ThiS is a small bacterial sulfur carrier protein involved in thiamine biosynthesis. The site considered here spans part of its beta sheet, the neighbouring loops and the start of its C-terminal tail.

Target sequence: MIRVRMPQKKKELEIPGPKRVLDILAAAGVRPTTVLVTQGNRLLTKDQRVEDGETVDIISVVSGG

Starting minibinder sequence: MTDKEIKEDAKQLAEIFKDEKRELKKYLEFLKKNGVEALKKKGYYEKFRIGYILLYILGGMSKKDQKKLIKAIYEELEAMQ

Computed backbone of the complex, before any changes:
Amino acid sequence: MIRVRMPQKKKELEIPGPKRVLDILAAAGVRPTTVLVTQGNRLLTKDQRVEDGETVDIISVVSGG
Amino acid sequence: MTDKEIKEDAKQLAEIFKDEKRELKKYLEFLKKNGVEALKKKGYYEKFRIGYILLYILGGMSKKDQKKLIKAIYEELEAMQ
């Protein structure tokens, strides 16, 4: 499972991997243009592959989000 | 972080805030003058969108990489004009 964290909402999900970031965002129900996705200190691109067993953070960049 | 990674991340940060360049530059100037640790002291930056995101990204980086990323974001914003 990929651990998907949304620290601004204090929420996590798990989804089966591997997946591209864009597919993770679809599963989390967020618009790609409204977020950054991080792994460690790096920003992931929307086409970047995330392996099963990895953790990513989704960070909203819009007001109220 | 490599220089390539820094430039890629800077490009993403500049692009996502492209409609708020003035506000982003204001935070970058604050960080350049005062350092990333000064942003942590304010506490309420965790509630403000740009300040929170910059602290979230920069707070885990070495001081060397922080300076490189801040400079790279400025460069991407200037290239957008």

All structures and effects described here were predicted by computation, and no binding was measured. Each trial altered the working design, the best version of this helical, 81-residue binder up to that point.

The first trial combined Leu13Tyr and Phe17Tyr in helix 1, and predicted affinity fell. Leu13 had rested against target Leu43, and Phe17 against target Val61. The variant could not be placed reliably. Tyrosine's hydroxyl may suit these greasy neighbours poorly, though neither replacement was tested alone.

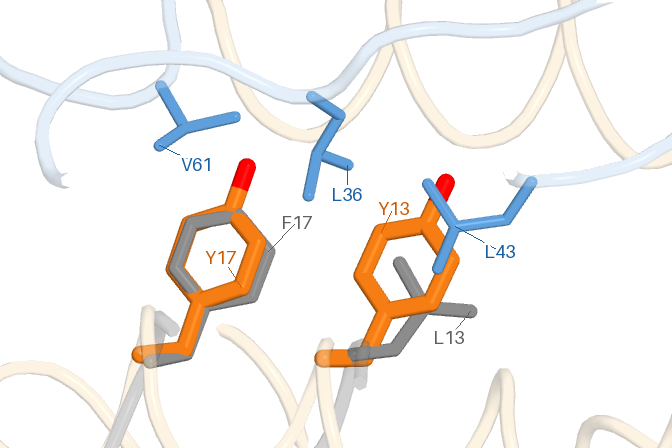
Leu13Tyr and Phe17Tyr near target Leu36, Leu43 and Val61, with old side chains gray, new ones orange and target residues blue. Here and below, any dashes link polar atoms that lie close in one sampled model; the discussion ignores those that don't recur across predictions.

Met61Tyr, in a binder loop, left predicted affinity about the same and was not kept. Methionine had lain against target Asn41, which tyrosine only grazed, suggesting that close packing there was not essential.

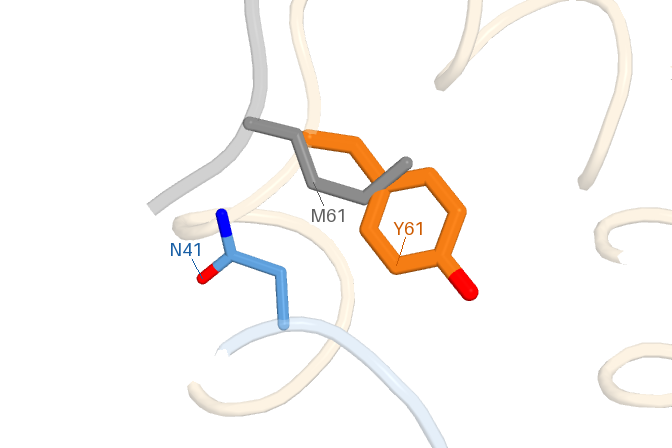
Met61Tyr beside target Asn41.

With Tyr56Ser in helix 4, the design was expected to be a weaker binder. The tyrosine had covered target Pro7, Thr38, Asp57 and Ile59 and hydrogen-bonded to that aspartate. Serine, probably too short to span this patch, left the binding geometry uncertain.

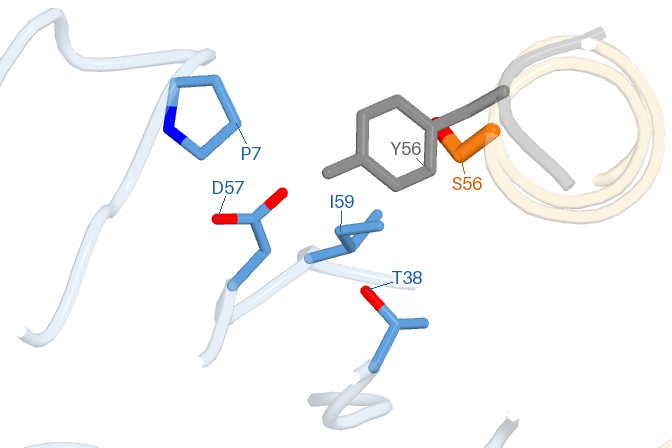
Tyr56Ser with target Pro7, Thr38, Asp57 and Ile59.

Tyr56His and Ile57Val came together in helix 4, and predicted affinity rose. Histidine gave up target Pro7 but stayed against Thr38, Asp57 and Ile59, with a hydrogen bond to Thr38. Valine, like isoleucine, touched target Leu43. A compact polar ring may suit this partly polar patch, but the credit could not be divided. Both replacements entered the working design.

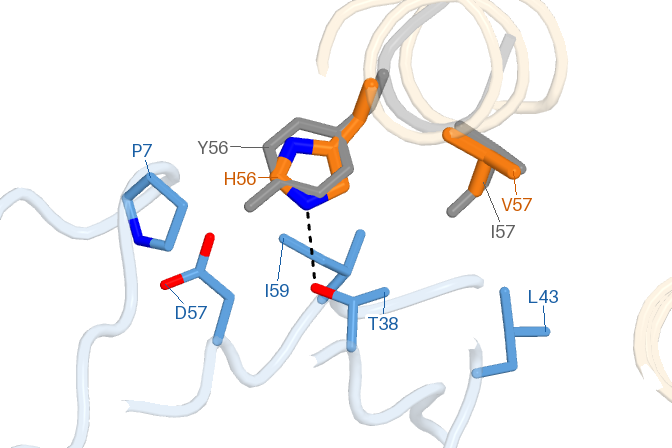
Tyr56His and Ile57Val with target Pro7, Thr38, Leu43, Asp57 and Ile59.

Gln12Ser in helix 1 was expected to hurt. Glutamine had lain along target Leu43 and hydrogen-bonded to the backbone of target Leu44. Serine lost the bond and hardly reached Leu43, so length appeared to matter.

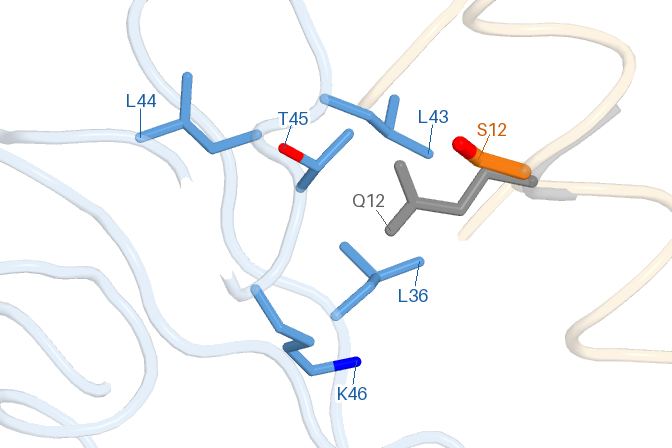
Gln12Ser near target Leu36, Leu43, Leu44, Thr45 and Lys46.

For Val57Ala in helix 4, the predicted effect was strongly negative. Valine had contacted target Leu43, and no dependable complex emerged with alanine. A lone methyl group may have left too much empty space.

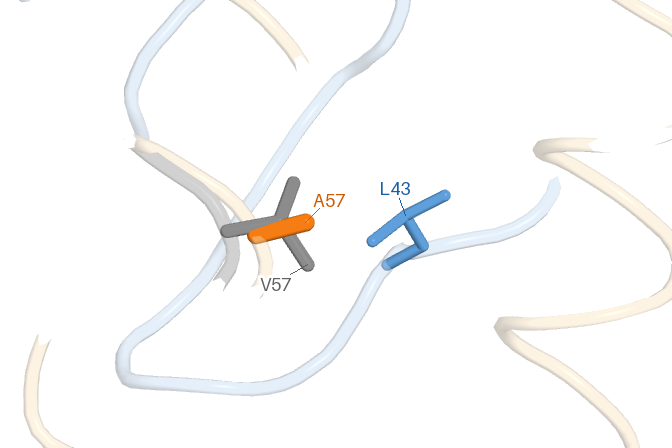
Val57Ala beside target Leu43, with the variant overlaid on the earlier design's pose.

Ile16Gln in helix 1 lowered predicted affinity sharply. Isoleucine had sat against target Leu36 and Val61, whereas the variant had no trustworthy placement. A long side chain ending in an amide was plausibly costly to bury between these hydrophobic residues.

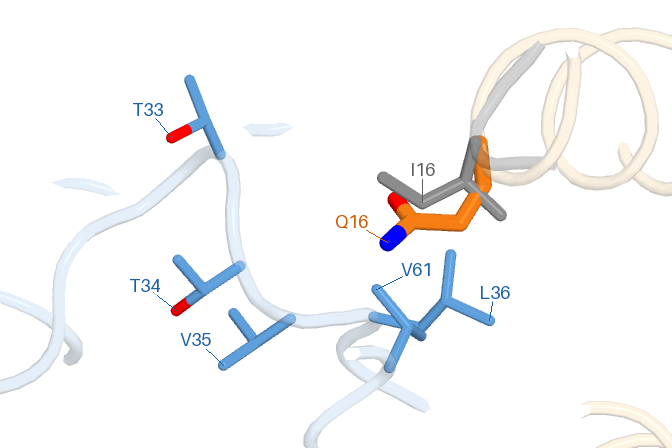
Ile16Gln overlaid on the earlier pose, near target Thr33, Thr34, Val35, Leu36 and Val61.

The predicted effect of Glu5Thr, early in helix 1, was neutral, and glutamate stayed. Threonine still touched target Arg42 but could not form glutamate's salt bridge with it, suggesting that this charge pair added little.

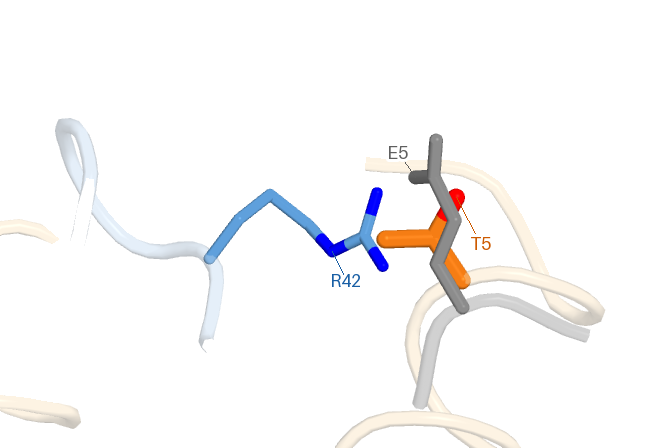
Glu5Thr beside target Arg42.

Asp9Met, a turn further along, was expected to weaken binding. Aspartate had touched target Arg42 and Leu43, forming a salt bridge with the former and a hydrogen bond to the latter's backbone. Methionine lacks a comparable polar group, which may explain why the variant could not be positioned with confidence.

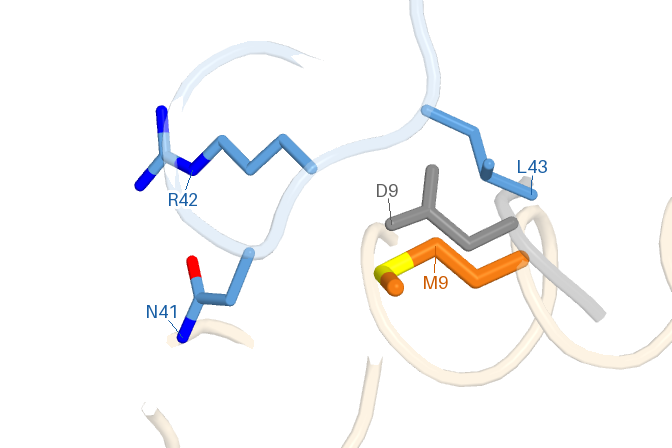
Asp9Met with target Asn41, Arg42 and Leu43.

Gln12Trp in helix 1 was expected to make a much weaker binder. Glutamine's contact with target Leu43 and bond to the Leu44 backbone gave way to an uncertain complex. The bulky indole probably could not reproduce the slender amide's fit.

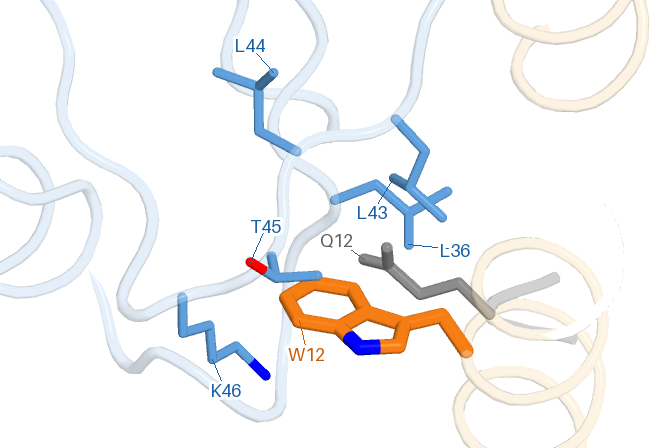
Gln12Trp near target Leu36, Leu43, Leu44, Thr45 and Lys46.

With Asp9Asn in helix 1, predicted affinity rose sharply. Asparagine surrendered the salt bridge to target Arg42 but hydrogen-bonded to the backbones of both target Asn41 and Leu43. An amide can donate as well as accept hydrogen bonds, which likely suited this loop. Elsewhere, binder Met1 met target Asn41 and Arg42, while binder Glu8 traded its Arg42 salt bridge for contact with target Thr45. The replacement was carried forward.

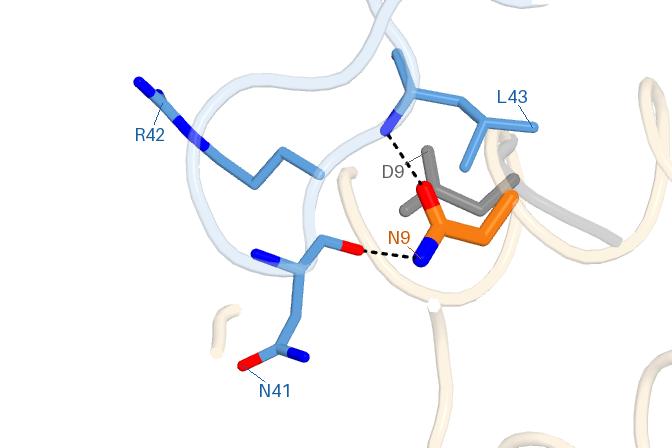
Asp9Asn with target Asn41, Arg42 and Leu43.

Pairing Gln12Met in helix 1 with Arg49Pro in helix 4 had a strongly negative predicted effect. Methionine lay along target Leu43, Leu44 and Thr45, and proline remained against target Val61, Val62 and Ser63, but the hydrogen bonds to the Leu44 and Val61 backbones vanished. Proline may also have strained its helix, though this trial could not apportion the damage.

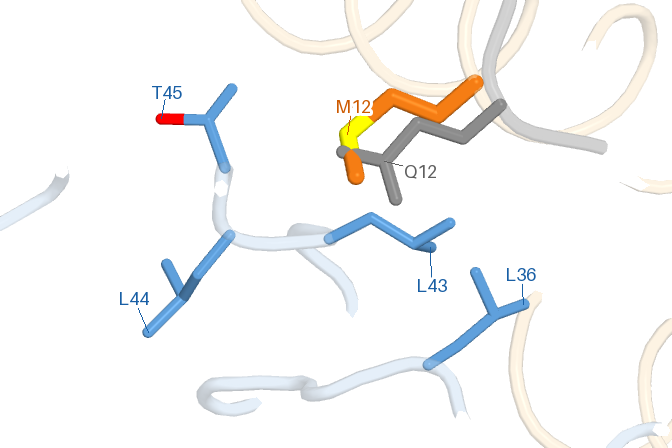
Gln12Met near target Leu36, Leu43, Leu44 and Thr45.

Leu55Val in helix 4 made no appreciable difference to predicted affinity and was set aside. Neither side chain had a consistent contact with the target.

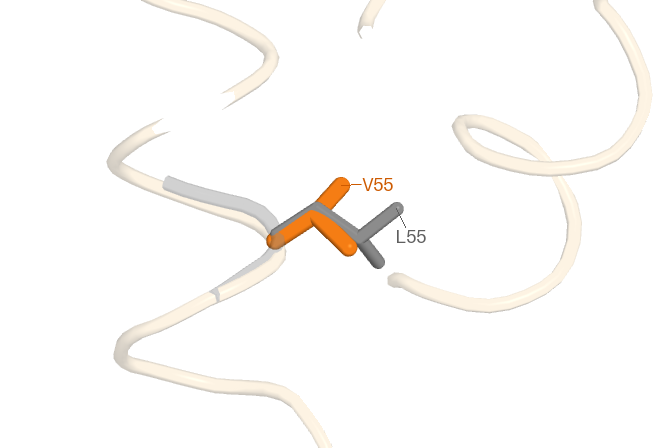
Leu55Val, with no target residue near enough to draw.

Together, Leu13Trp in helix 1 and Gly60Thr in the loop after helix 4 were expected to hurt badly. Position 13 still met target Leu43, and position 60 still skimmed target Asn41. However, binder Met1 and Glu5 lost hold of target Arg42, so added bulk at either position may have shifted helix 1.

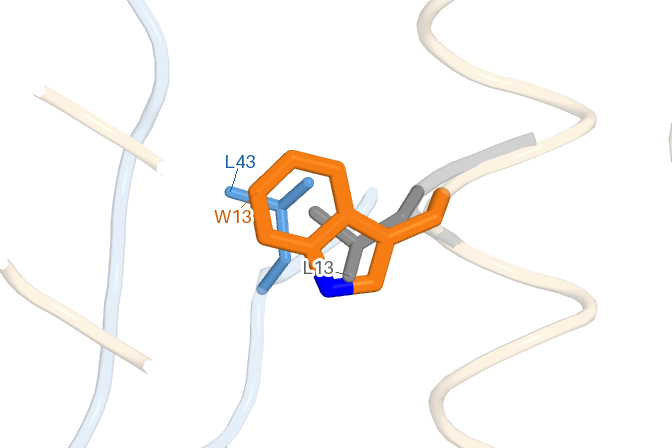
Leu13Trp beside target Leu43, with the old binder overlaid on the new pose.

Val57Leu in helix 4 reduced predicted affinity. Leucine kept the contact with target Leu43 and a backbone hydrogen bond to target Asn41, and now also leaned on that asparagine. Meanwhile, binder Arg49 lost its bond to target Val61, and binder His56 its packing against target Asp57. The larger side chain may have nudged the helix away.

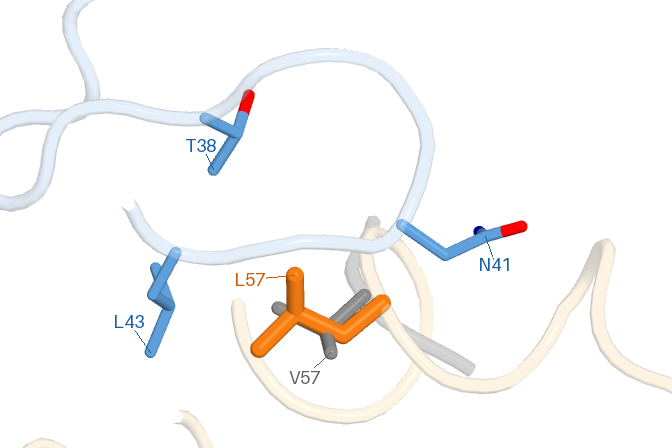
Val57Leu with target Thr38, Asn41 and Leu43.

Ile16Thr in helix 1 was expected to help, and it joined the working design. Threonine kept the contact with target Val61 but not Leu36, and binder Val57 drew away from target Leu43. These losses did not explain the gain, although threonine, unlike the earlier glutamine, preserved a compact, beta-branched shape.

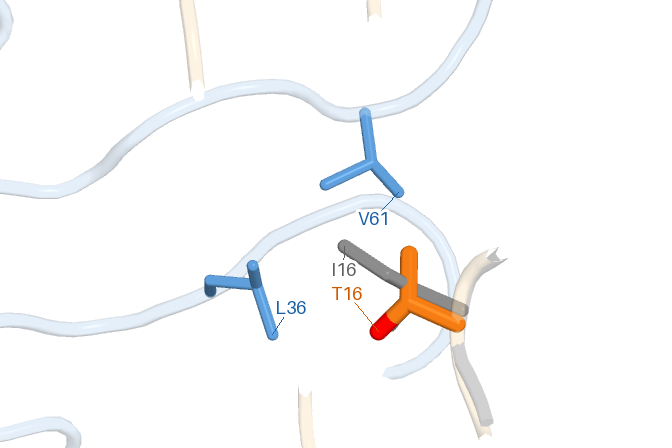
Ile16Thr near target Leu36 and Val61.

The loop replacement Met61Asn had a negative predicted effect. Where methionine had rested on target Asn41, asparagine only brushed Asn41 and Arg42. Binder Gln12 and Arg49 gained contacts, but binder Met1 and Glu5 lost theirs with target Asn41 and Arg42, respectively. Since tyrosine's light contact had been tolerated, this wider rearrangement may have been the cause.

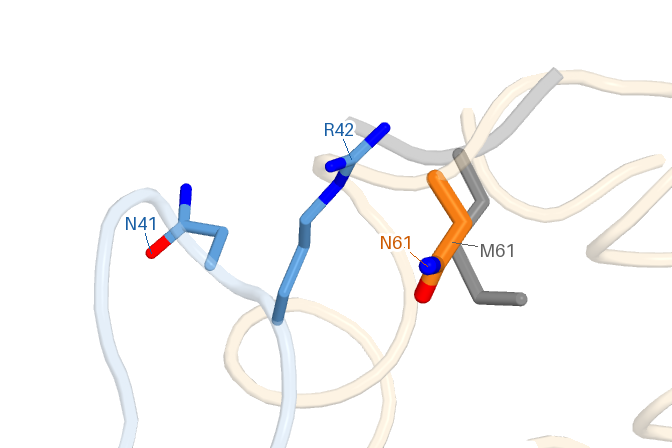
Met61Asn near target Asn41 and Arg42, with the old binder overlaid on the new pose.

Gln12Met was then tried alone, and predicted affinity fell steeply. Methionine again spread over target Leu43, Leu44 and Thr45 without glutamine's bond to the Leu44 backbone. Alongside the serine and tryptophan results, this suggested that a well-placed amide mattered more than extra packing.

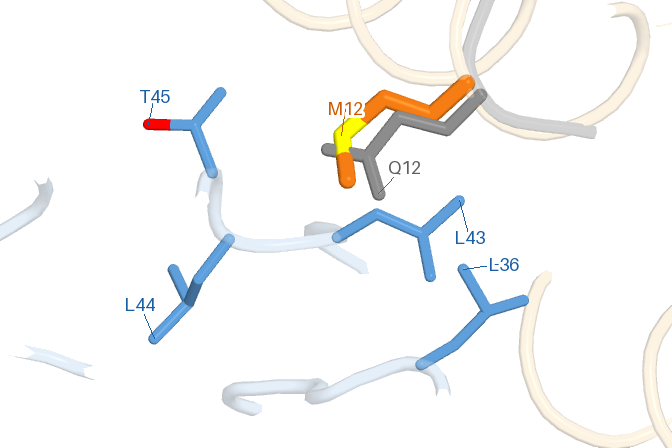
Gln12Met with target Leu36, Leu43, Leu44 and Thr45.

Arg49Trp in helix 4 was expected to give a far weaker binder. Tryptophan stayed against target Val61 and Val62, but the hydrogen bond moved from the backbone of Val61 to that of Val62. Helix 1 even gained contacts, so the interface offered no clear explanation. Arginine's charge or flexibility may have mattered.

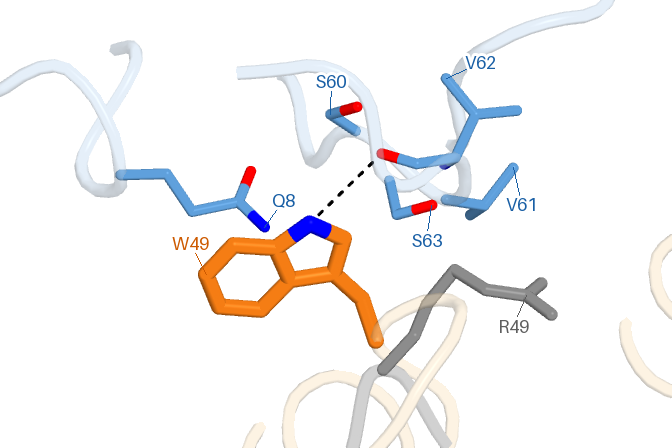
Arg49Trp with target Gln8, Ser60, Val61, Val62 and Ser63.

The best design overall carried Asp9Asn, Ile16Thr, Tyr56His and Ile57Val. Its interface was modelled with confidence, and it was expected to be a much stronger binder than the starting design.

Final sequence: MTDKEIKENAKQLAETFKDEKRELKKYLEFLKKNGVEALKKKGYYEKFRIGYILLHVLGGMSKKDQKKLIKAIYEELEAMQ

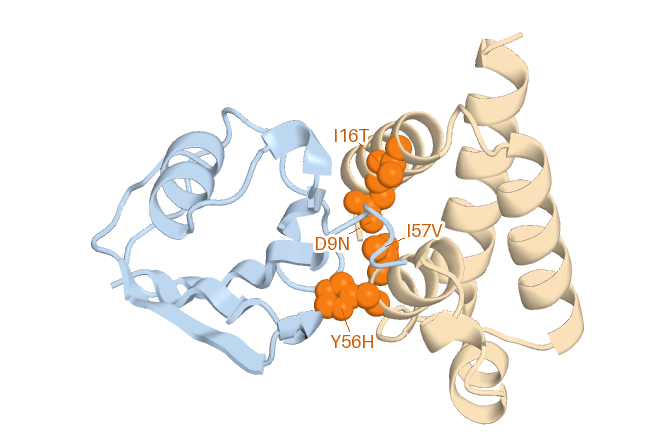
The final complex, with the target pale blue, the binder pale orange and side chains that differ from the start as orange spheres.

Against ThiS, the predictions favored hydrogen bonds to exposed target backbone. On helix 1, that meant amides: Asn9 for target Asn41 and Leu43, and Gln12 for target Leu44. On helix 4, Arg49 reached the backbone of target Val61. Individual salt bridges to target Arg42 appeared dispensable.

Around these bonds, the predictions preferred moderately sized side chains: threonine at binder position 16 against target Val61, and histidine at 56 over target Thr38, Asp57 and Ile59, paired with valine at 57. Binder Leu13, Tyr52, Ile53 and Met61 supplied further packing, though positions 52 and 53 were never varied. The predictions argued against hydrophobic replacements at binder positions 9 and 12, serine at 12 or 56, glutamine at 16, tryptophan at 49, alanine or leucine at 57, and asparagine at 61. Large aromatics at 13 also looked unfavorable, but were only tried alongside other replacements.